# Shaping a minibinder against a DUF6265 protein

The target is a DUF6265 domain-containing protein from Fulvivirga.

Target sequence: MRKLLIFTYLLMTWAGYAQTTSGFDANKLDWLVGSWEGEGLDGLNYESWSTPVDGVMIGMFRHTKNDKIIFYEFCRISKVGLQLKHFNSDFNGWEEKNEMITFPFLFMSDVKVVFDGLEMELVNESELKIIVQLEDGETTFNYKRKN

Starting binder: RMSKEDREEFMKSMMRQMMRMMKNMMYDADDDGDDDDDDEGGMYGMSPEAAAAFAFIASIFLYQMRKFLERNDD

Folding the sequences together gives this model.
């Protein structure tokens, strides 16, 4: 009797904790603010994010190989999710005015944000891991904080 | 969720977007010399680095299309 009651109580508290960590709050992304650099896509990647304003974070991603910019992105995080557009080195955009890639928001915690097809996790104060889903698997970006 | 017609229109829209992105990405490699130089077009007119970058972005697109179709299959 008592063991069943304790087990039931623990299950109810666990379900409550899971439910309280699922909502979007841009202020819970302060750990993402700043600049990050790491290898990936057989090149060097740079990523930066600004302080949240109006529930929105603005960021960028730059992919280089052999000291040449291959492409870069302009990025937006909000309650909708992660949205981004692509550019050549000369600023010529890939997407039309009203087109973009969107990764819908799923859930977040104090050190992680999960979108459908992409997730970001602060591994420690200076290391960021981003995992992107691809048709034939996934790829991982391991960043170190830069300043 | 979505009707069959809505799923088909979504897939067509995603494919058109991917094709526009590829065309726009190839702008610097595009034959704009008014028919004096012809590239074969498509991915064959890109540098190896640009082609790899587009393949990565296209793989993201294909993943999203497959996930959408799986959620809305008949």
């Amino acid at each position: 009797m008592r063991k069943l009651l304790i087990f039931t109580y623990l299950l109810m508290t666990w379900a409550g904790y899971a439910q309280t960590t699922s909502g979007f709050d841009a202020n819970k992304l302060d750990w993402l603010v700043g600049s990050w650099e790491g290898e990936g896509l057989d090149g060097l990647n740079y990523e930066s994010w600004s302080t949240p304003v109006d529930g929105v974070m603005i960021g960028m991603f730059r992919h280089t190989k052999n000291d040449k910019i291959i492409f870069y992105e302009f990025c937006r995080i909000s309650k909708v999710g992660l949205q981004l557009k692509h550019f050549n080195s000369d600023f010529n955009g890939w997407e039309e005015k009203n087109e973009m890639i969107t990764f819908p928001f799923l859930f977040m915690s104090d050190v992680k944000v999960v979108f459908d097809g992409l997730e970001m996790e602060l591994v420690n104060e200076s290391e960021l891991k981003i995992i992107v889903q691809l048709e034939d698997g996934e790829t991982t970006f391991n960043y170190k904080r830069k300043n | 969720r979505m009707s069959k017609e809505d799923r088909e229109e979504f897939m067509k829209s995603m494919m058109r977007q991917m094709m526009r992105m590829m065309k726009n990405m190839m702008y610097d490699a595009d034959d704009d010399g008014d028919d004096d130089d012809d590239d074969e077009g498509g991915m064959y007119g890109m540098s190896p680095e640009a082609a790899a970058a587009f393949a990565f972005i296209a793989s993201i697109f294909l993943y999203q299309m497959r996930k959408f179709l799986e959620r809305n299959d008949d």

All structures and binding changes described here are computed predictions, not measurements.

## The two helices around target W94

What follows from M25I and D28S in binder helix 1, where M25 rests on target W94 and hydrogen-bonds through its backbone to target N88, and D28 lies near target D90?

Predicted binding stays about the same, so the starting binder remains the parent sequence. I25 keeps both contacts, and S28 only grazes D90. Removing a like-charge pairing brings no net gain here, though the mutations could offset each other.

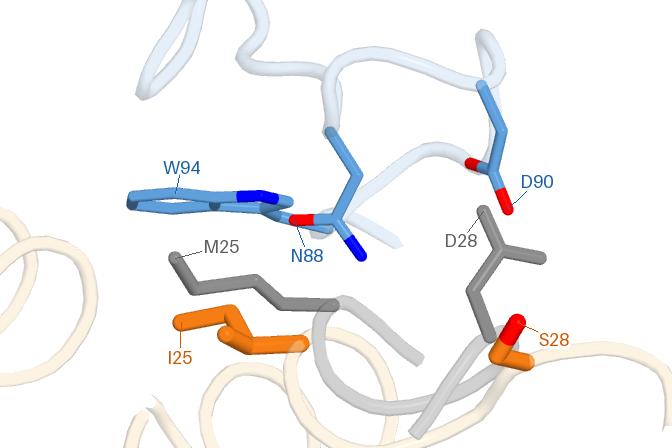
M25I and D28S near target N88, D90 and W94, with old side chains gray, new ones orange and target residues blue. Only one of the repeated predictions is pictured each time, with dashes for its possible hydrogen bonds; a bond that most other predictions lack is treated as absent in the text.

In helix 2, E49 lies against target K65 and I70, and A53 against target F71. What do E49D and A53I do?

They leave predicted binding essentially unchanged and are not kept. D49 forms a salt bridge with K65, and I53 reaches target W94, but binder I57 loses F71. The gains and losses may cancel.

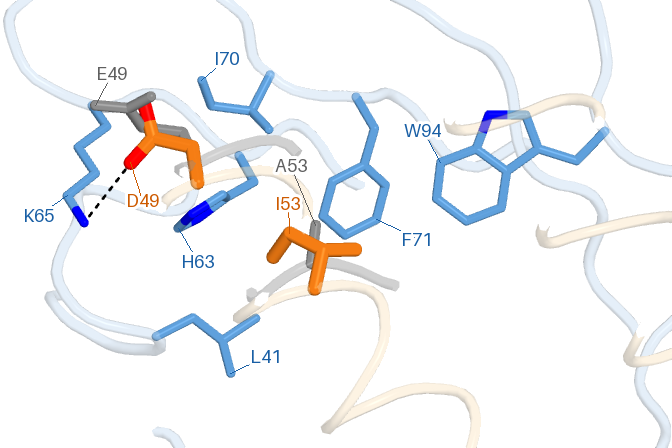
A53I and E49D beside target K65, I70, F71 and W94.

Binder Q17 touches target E99 and hydrogen-bonds to the backbone of target M100, while binder R71 forms a salt bridge with target D116. How does a candidate with Q17L and R71M fare?

It is predicted to weaken binding greatly. L17 settles against target E95 instead, and M71 hardly reaches D116. Hydrophobic side chains probably make poor substitutes for polar ones at these acidic patches.

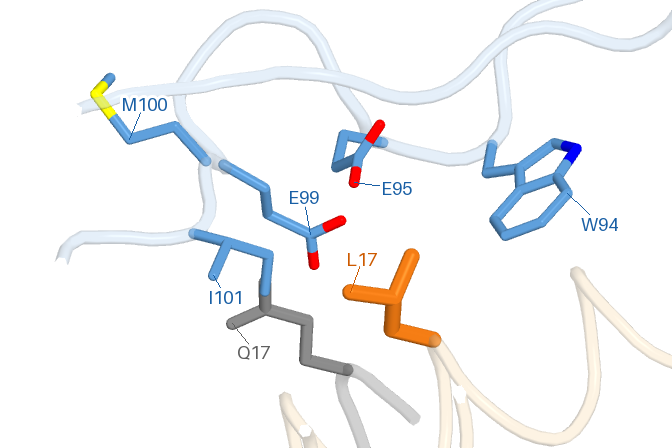
Q17L near target E95, E99 and M100.

What if A53, on target F71, and L62, on target E135, undergo the mutations A53R and L62A?

The pair is predicted to weaken binding. A62 still touches E135, while R53 meets target I70, F71 and W94, and the binder shifts position. A long, charged side chain may fit badly in this hydrophobic patch, though trimming L62 could also cost something.

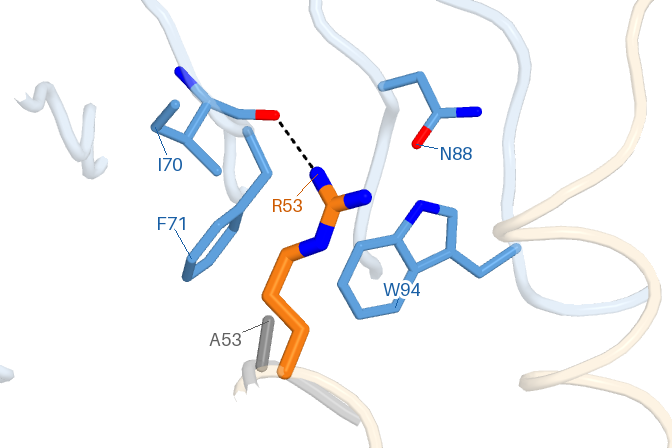
A53R among target I70, F71, N88 and W94.

## The acidic loops and their neighbors

Binder D28 sits near the like charge of target D90, and binder K67 forms a salt bridge with target D116. What is the effect of D28S with K67R?

This candidate is predicted to strengthen binding and becomes the parent sequence. R67 keeps the salt bridge and also packs against D116. S28 makes little contact itself, but its neighbors Y27 and A29 gain backbone hydrogen bonds to target N92 and D90, respectively. Less repulsion and a closer-fitting positive residue may both contribute.

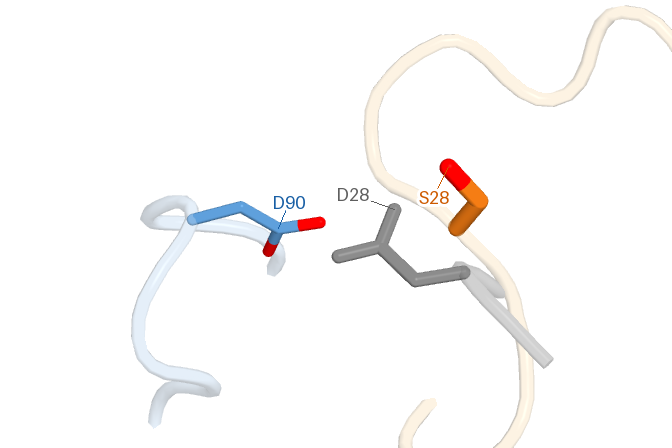
D28S beside target D90.

Binder F61 rests on target I101, and binder Q64 now hydrogen-bonds to the backbone of target D116. What comes of F61M and Q64W?

Binding is predicted to weaken. M61 retains I101, and W64 lies against target P104 and D116, but the hydrogen bond goes, as does binder R67's packing on D116. The bulky ring may crowd a site better served by polar groups.

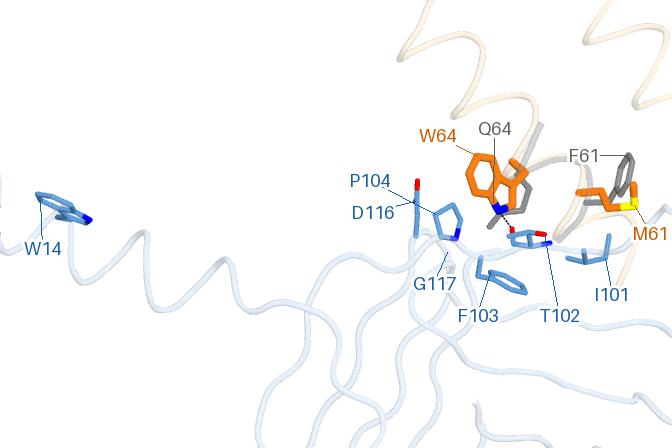
Q64W and F61M near target I101, P104 and D116.

How do M21P and Y63E play out, given that M21 touches target W94 and E95, and Y63 covers target G117, Q133 and L134?

They are predicted to weaken binding sharply. P21 keeps only W94, and nearby binder N24 loses its hold on target N92 and W94. E63 trades G117 for target E135. Proline probably distorts helix 1, and glutamate brings negative charge to an already acidic loop.

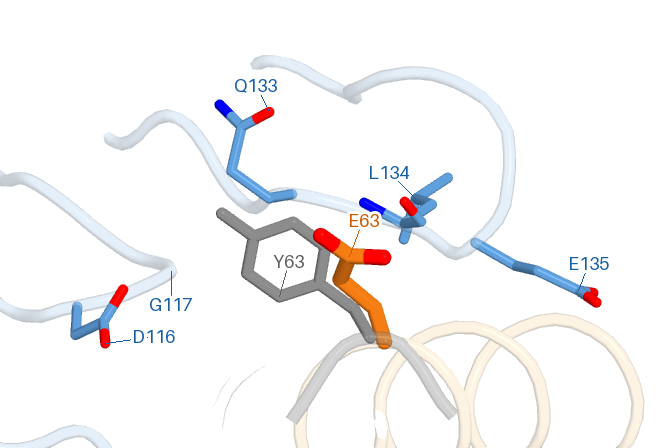
Y63E near target G117, Q133, L134 and E135.

Binder F54 just brushes target W94, while binder S59 contacts target L134 and makes two hydrogen bonds to the backbone of target E135. What happens with F54W and S59F?

Predicted binding holds about steady, and the parent sequence stays. W54 packs against W94. F59 keeps L134 and the bond between backbones, and adds target D136. The extra packing may compensate for losing serine's side-chain hydrogen bond.

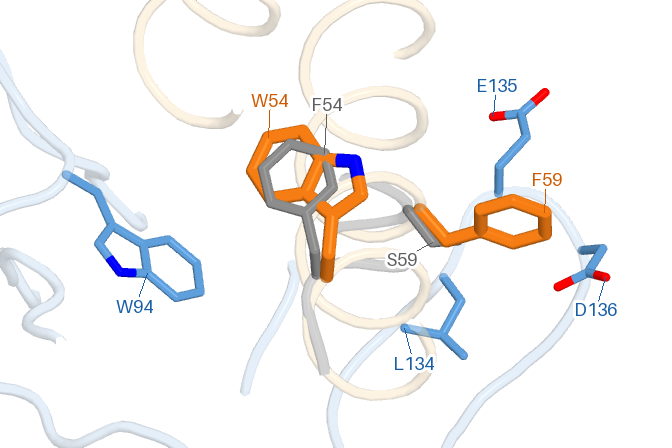
S59F and F54W with target W94, L134, E135 and D136.

Binder F68 has no lasting target contact, and F54 only skims target W94. Do F54M and F68N matter?

Together they are predicted to weaken binding. Neither new residue contacts the target steadily, and binder Y27 loses its backbone bond to target N92. These contacts explain little; an effect on the binder's own fold is possible.

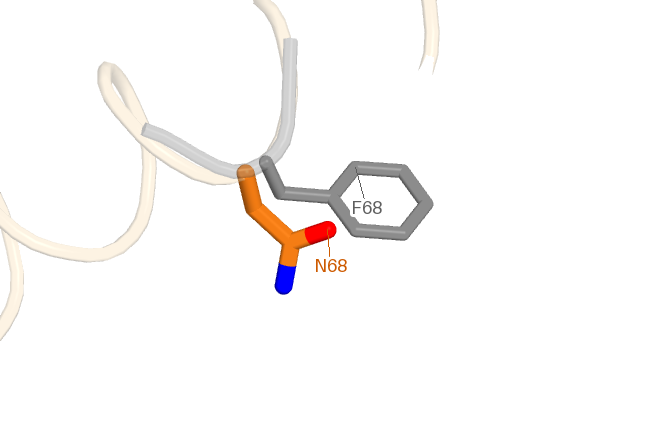
F68N, with no target residue near enough to draw.

## The target's W94 and E135 loops

Binder M21 and M25 both lean on target W94, with M21 also touching target E95 and M25 bonding through its backbone to target N88. What do M21F and M25F bring?

This candidate is predicted to weaken binding substantially. Both rings touch W94, and F25 reaches target I70, but the E95 and N88 contacts disappear. Binder N24 also loses hydrogen bonds to target N92 and E96. Rigid rings may fit this loop less well than flexible methionines.

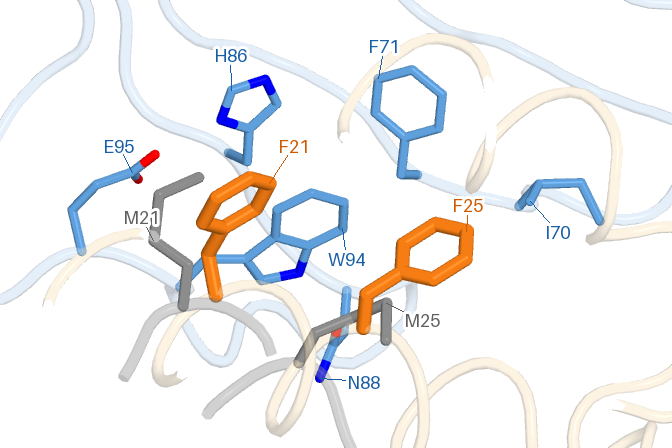
M25F and M21F around target I70, N88, W94 and E95.

Binder N24 lies against target W94 and hydrogen-bonds with target N92, W94 and E96, whereas binder D6 has no stable target partner. What about D6K with N24T?

A large weakening of binding is predicted. K6 remains unengaged. T24 still touches W94, but swaps all three hydrogen bonds for one backbone bond to target N88. Losing asparagine's network is the likelier cause, although the mutations are not tested separately.

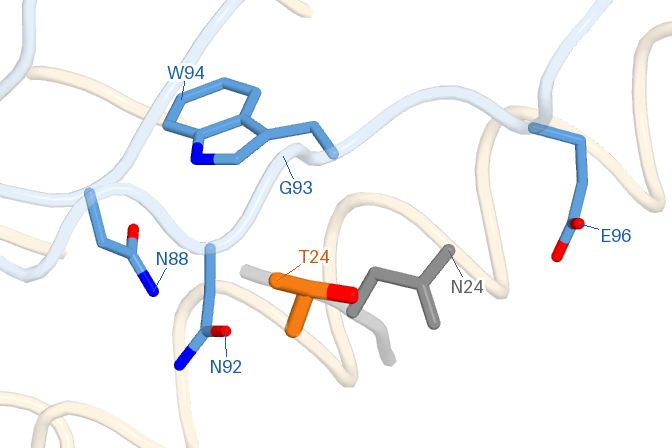
N24T beside target N88, N92, W94 and E96.

Suppose M25I, at the contact with target N88 and W94, is paired with F68K, at a position with no steady target contact. What results?

Binding is predicted to weaken. I25 preserves both contacts and K68 gains none, so the interface offers no explanation. Both candidates that replace F68 fare worse, hinting at a structural role, but M25I may share the blame.

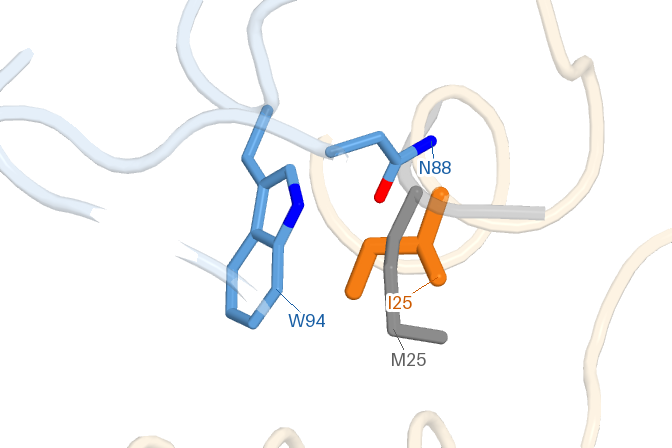
M25I next to target N88 and W94.

And if M25I instead accompanies S59G, replacing the serine that touches target L134 and bonds twice to target E135?

That combination is predicted to weaken binding severely. G59 keeps only the backbone bond to E135, and I25 retains target W94 but loses target N88. Binder N24 also gives up two hydrogen bonds. Disturbing both helices' contacts at once may account for the size of the loss.

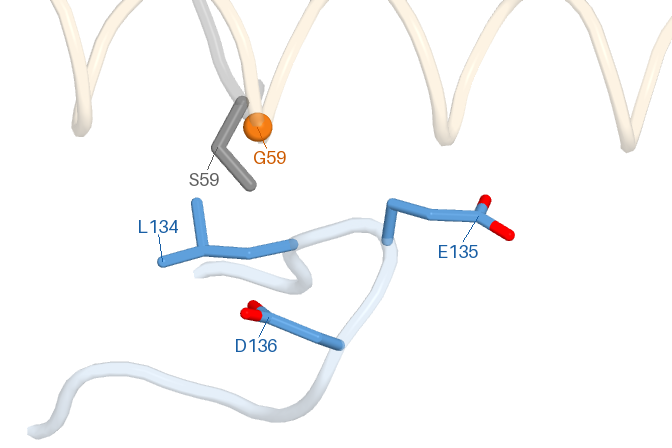
S59G beside target L134, E135 and D136.

## The patch around target F71 and the interface edges

With binder Q17 against target E99 and binder A53 against target F71, how do Q17H and A53M perform?

They are predicted to weaken binding by a wide margin. H17 adds target E95, and M53 adds target I70 and W94, yet binder N24 loses its bonds to target N92 and E96. The added bulk may nudge helix 1 out of its preferred fit.

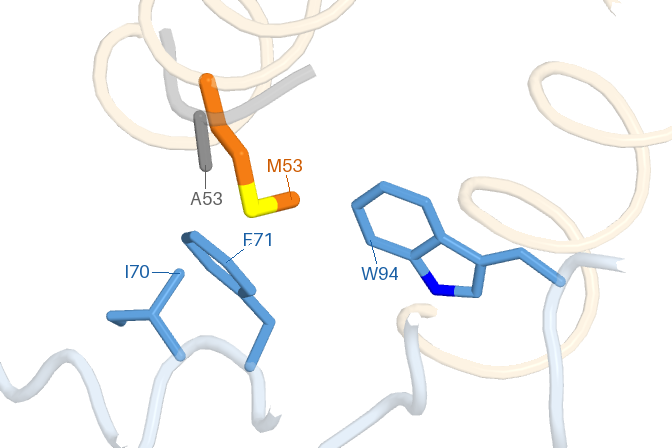
A53M among target I70, F71 and W94.

Binder M11 makes no consistent target contact, and binder E49 rests on target K65 and I70. Where do M11R and E49D lead?

They are predicted to strengthen binding, and both enter the parent sequence. D49 keeps both contacts and adds a salt bridge to K65, suggesting that the shorter acid places its charge better. The same bridge appears in the earlier candidate with A53I, which may mask its benefit. R11 finds no steady partner, though an indirect contribution is possible.

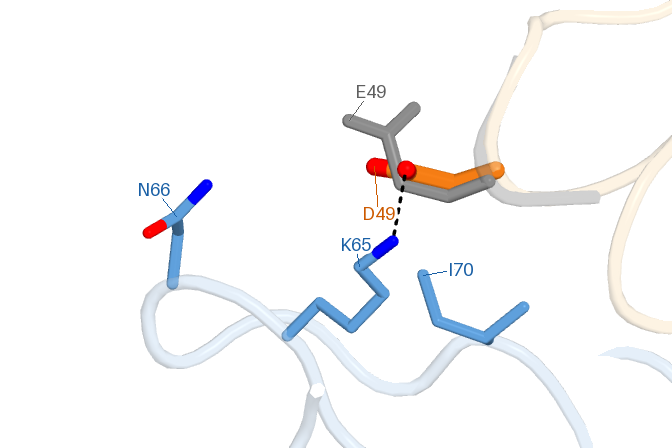
E49D near target K65, N66 and I70.

What is the effect of A52I and A53I, where A52 has no regular target contact and A53 meets target F71?

The candidate is predicted to weaken binding. I52 reaches target D42, and I53 adds target L41. However, binder D49 leaves target I70 and sits near the like charge of D42. The larger side chains probably alter how this end of helix 2 sits.

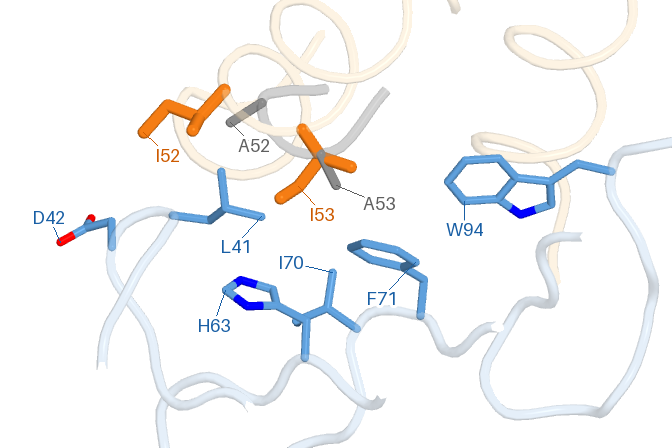
A53I and A52I near target L41, D42, I70 and F71.

Binder R7 lacks a steady target contact, while binder S59 holds target L134 and E135. How does R7K with S59G turn out?

This pair is predicted to weaken binding and is dropped. K7 gains no partner, and G59 again keeps only the backbone bond. Since R7K is conservative, glycine is the likelier cause: it removes side-chain contacts and tends to destabilize helices.

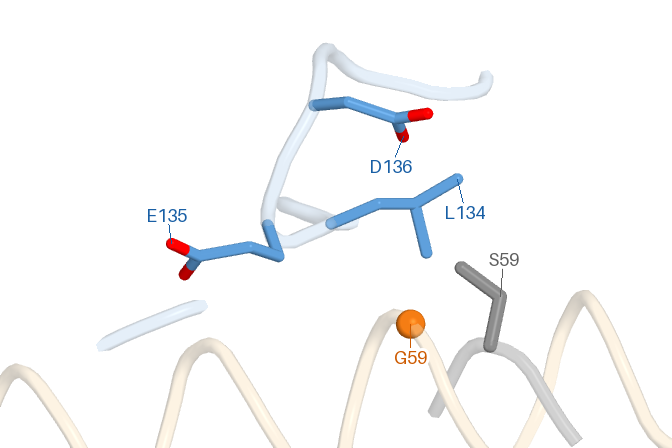
S59G with target L134, E135 and D136.

## What the target favors

The best design carries M11R, D28S, E49D and K67R. Together these are predicted to strengthen binding over the starting binder, with a confidently modelled interface.

Final binder: RMSKEDREEFRKSMMRQMMRMMKNMMYSADDDGDDDDDDEGGMYGMSPDAAAAFAFIASIFLYQMRRFLERNDD

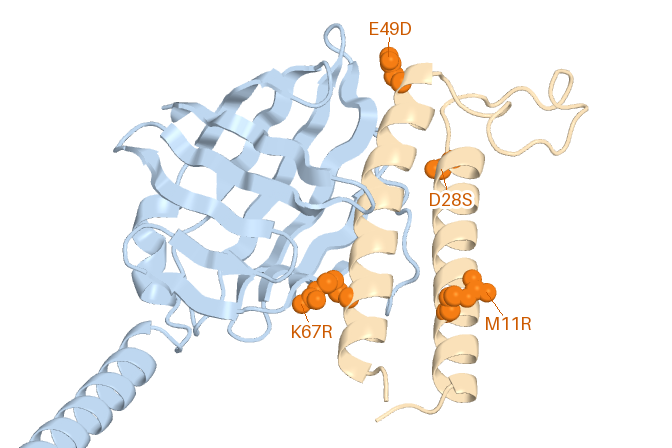
The final complex, with the target pale blue, the binder pale orange and the mutated side chains as orange spheres.

The predictions favor a hydrophobic center bordered by matched charges. In helix 2, binder F56, I57 and I60 cover target residues including L41, F71, W94, F103 and L134; they are never mutated, so their importance is inferred from contacts alone. Aromatic F61 and Y63 extend that binder surface. In helix 1, the favored arrangement around target W94 is flexible methionines at binder positions 21 and 25, with a hydrogen-bonding asparagine at 24.

Around the edges, the predictions favor binder D49 facing target K65, neutral S28 near target D90, and polar Q17 and Q64 beside target E99 and D116. Binder arginines pair with the target's acids: R20 with E99, R66 with E135, and R67 and R71 with D116. Binder position 59 appears to need a side chain against target L134, with serine or phenylalanine serving, while alanine suffices at 53, where no candidate with a larger residue improves.

Because every candidate pairs two mutations, blame for any single one is tentative. Still, the predictions argue against proline at binder position 21, glycine at 59, glutamate at 63, paired aromatic rings at 21 and 25, and hydrophobic replacements for the polar edge residues. Every large predicted loss also costs binder N24 at least one hydrogen bond, so extra packing looks like a poor trade when it disturbs that network.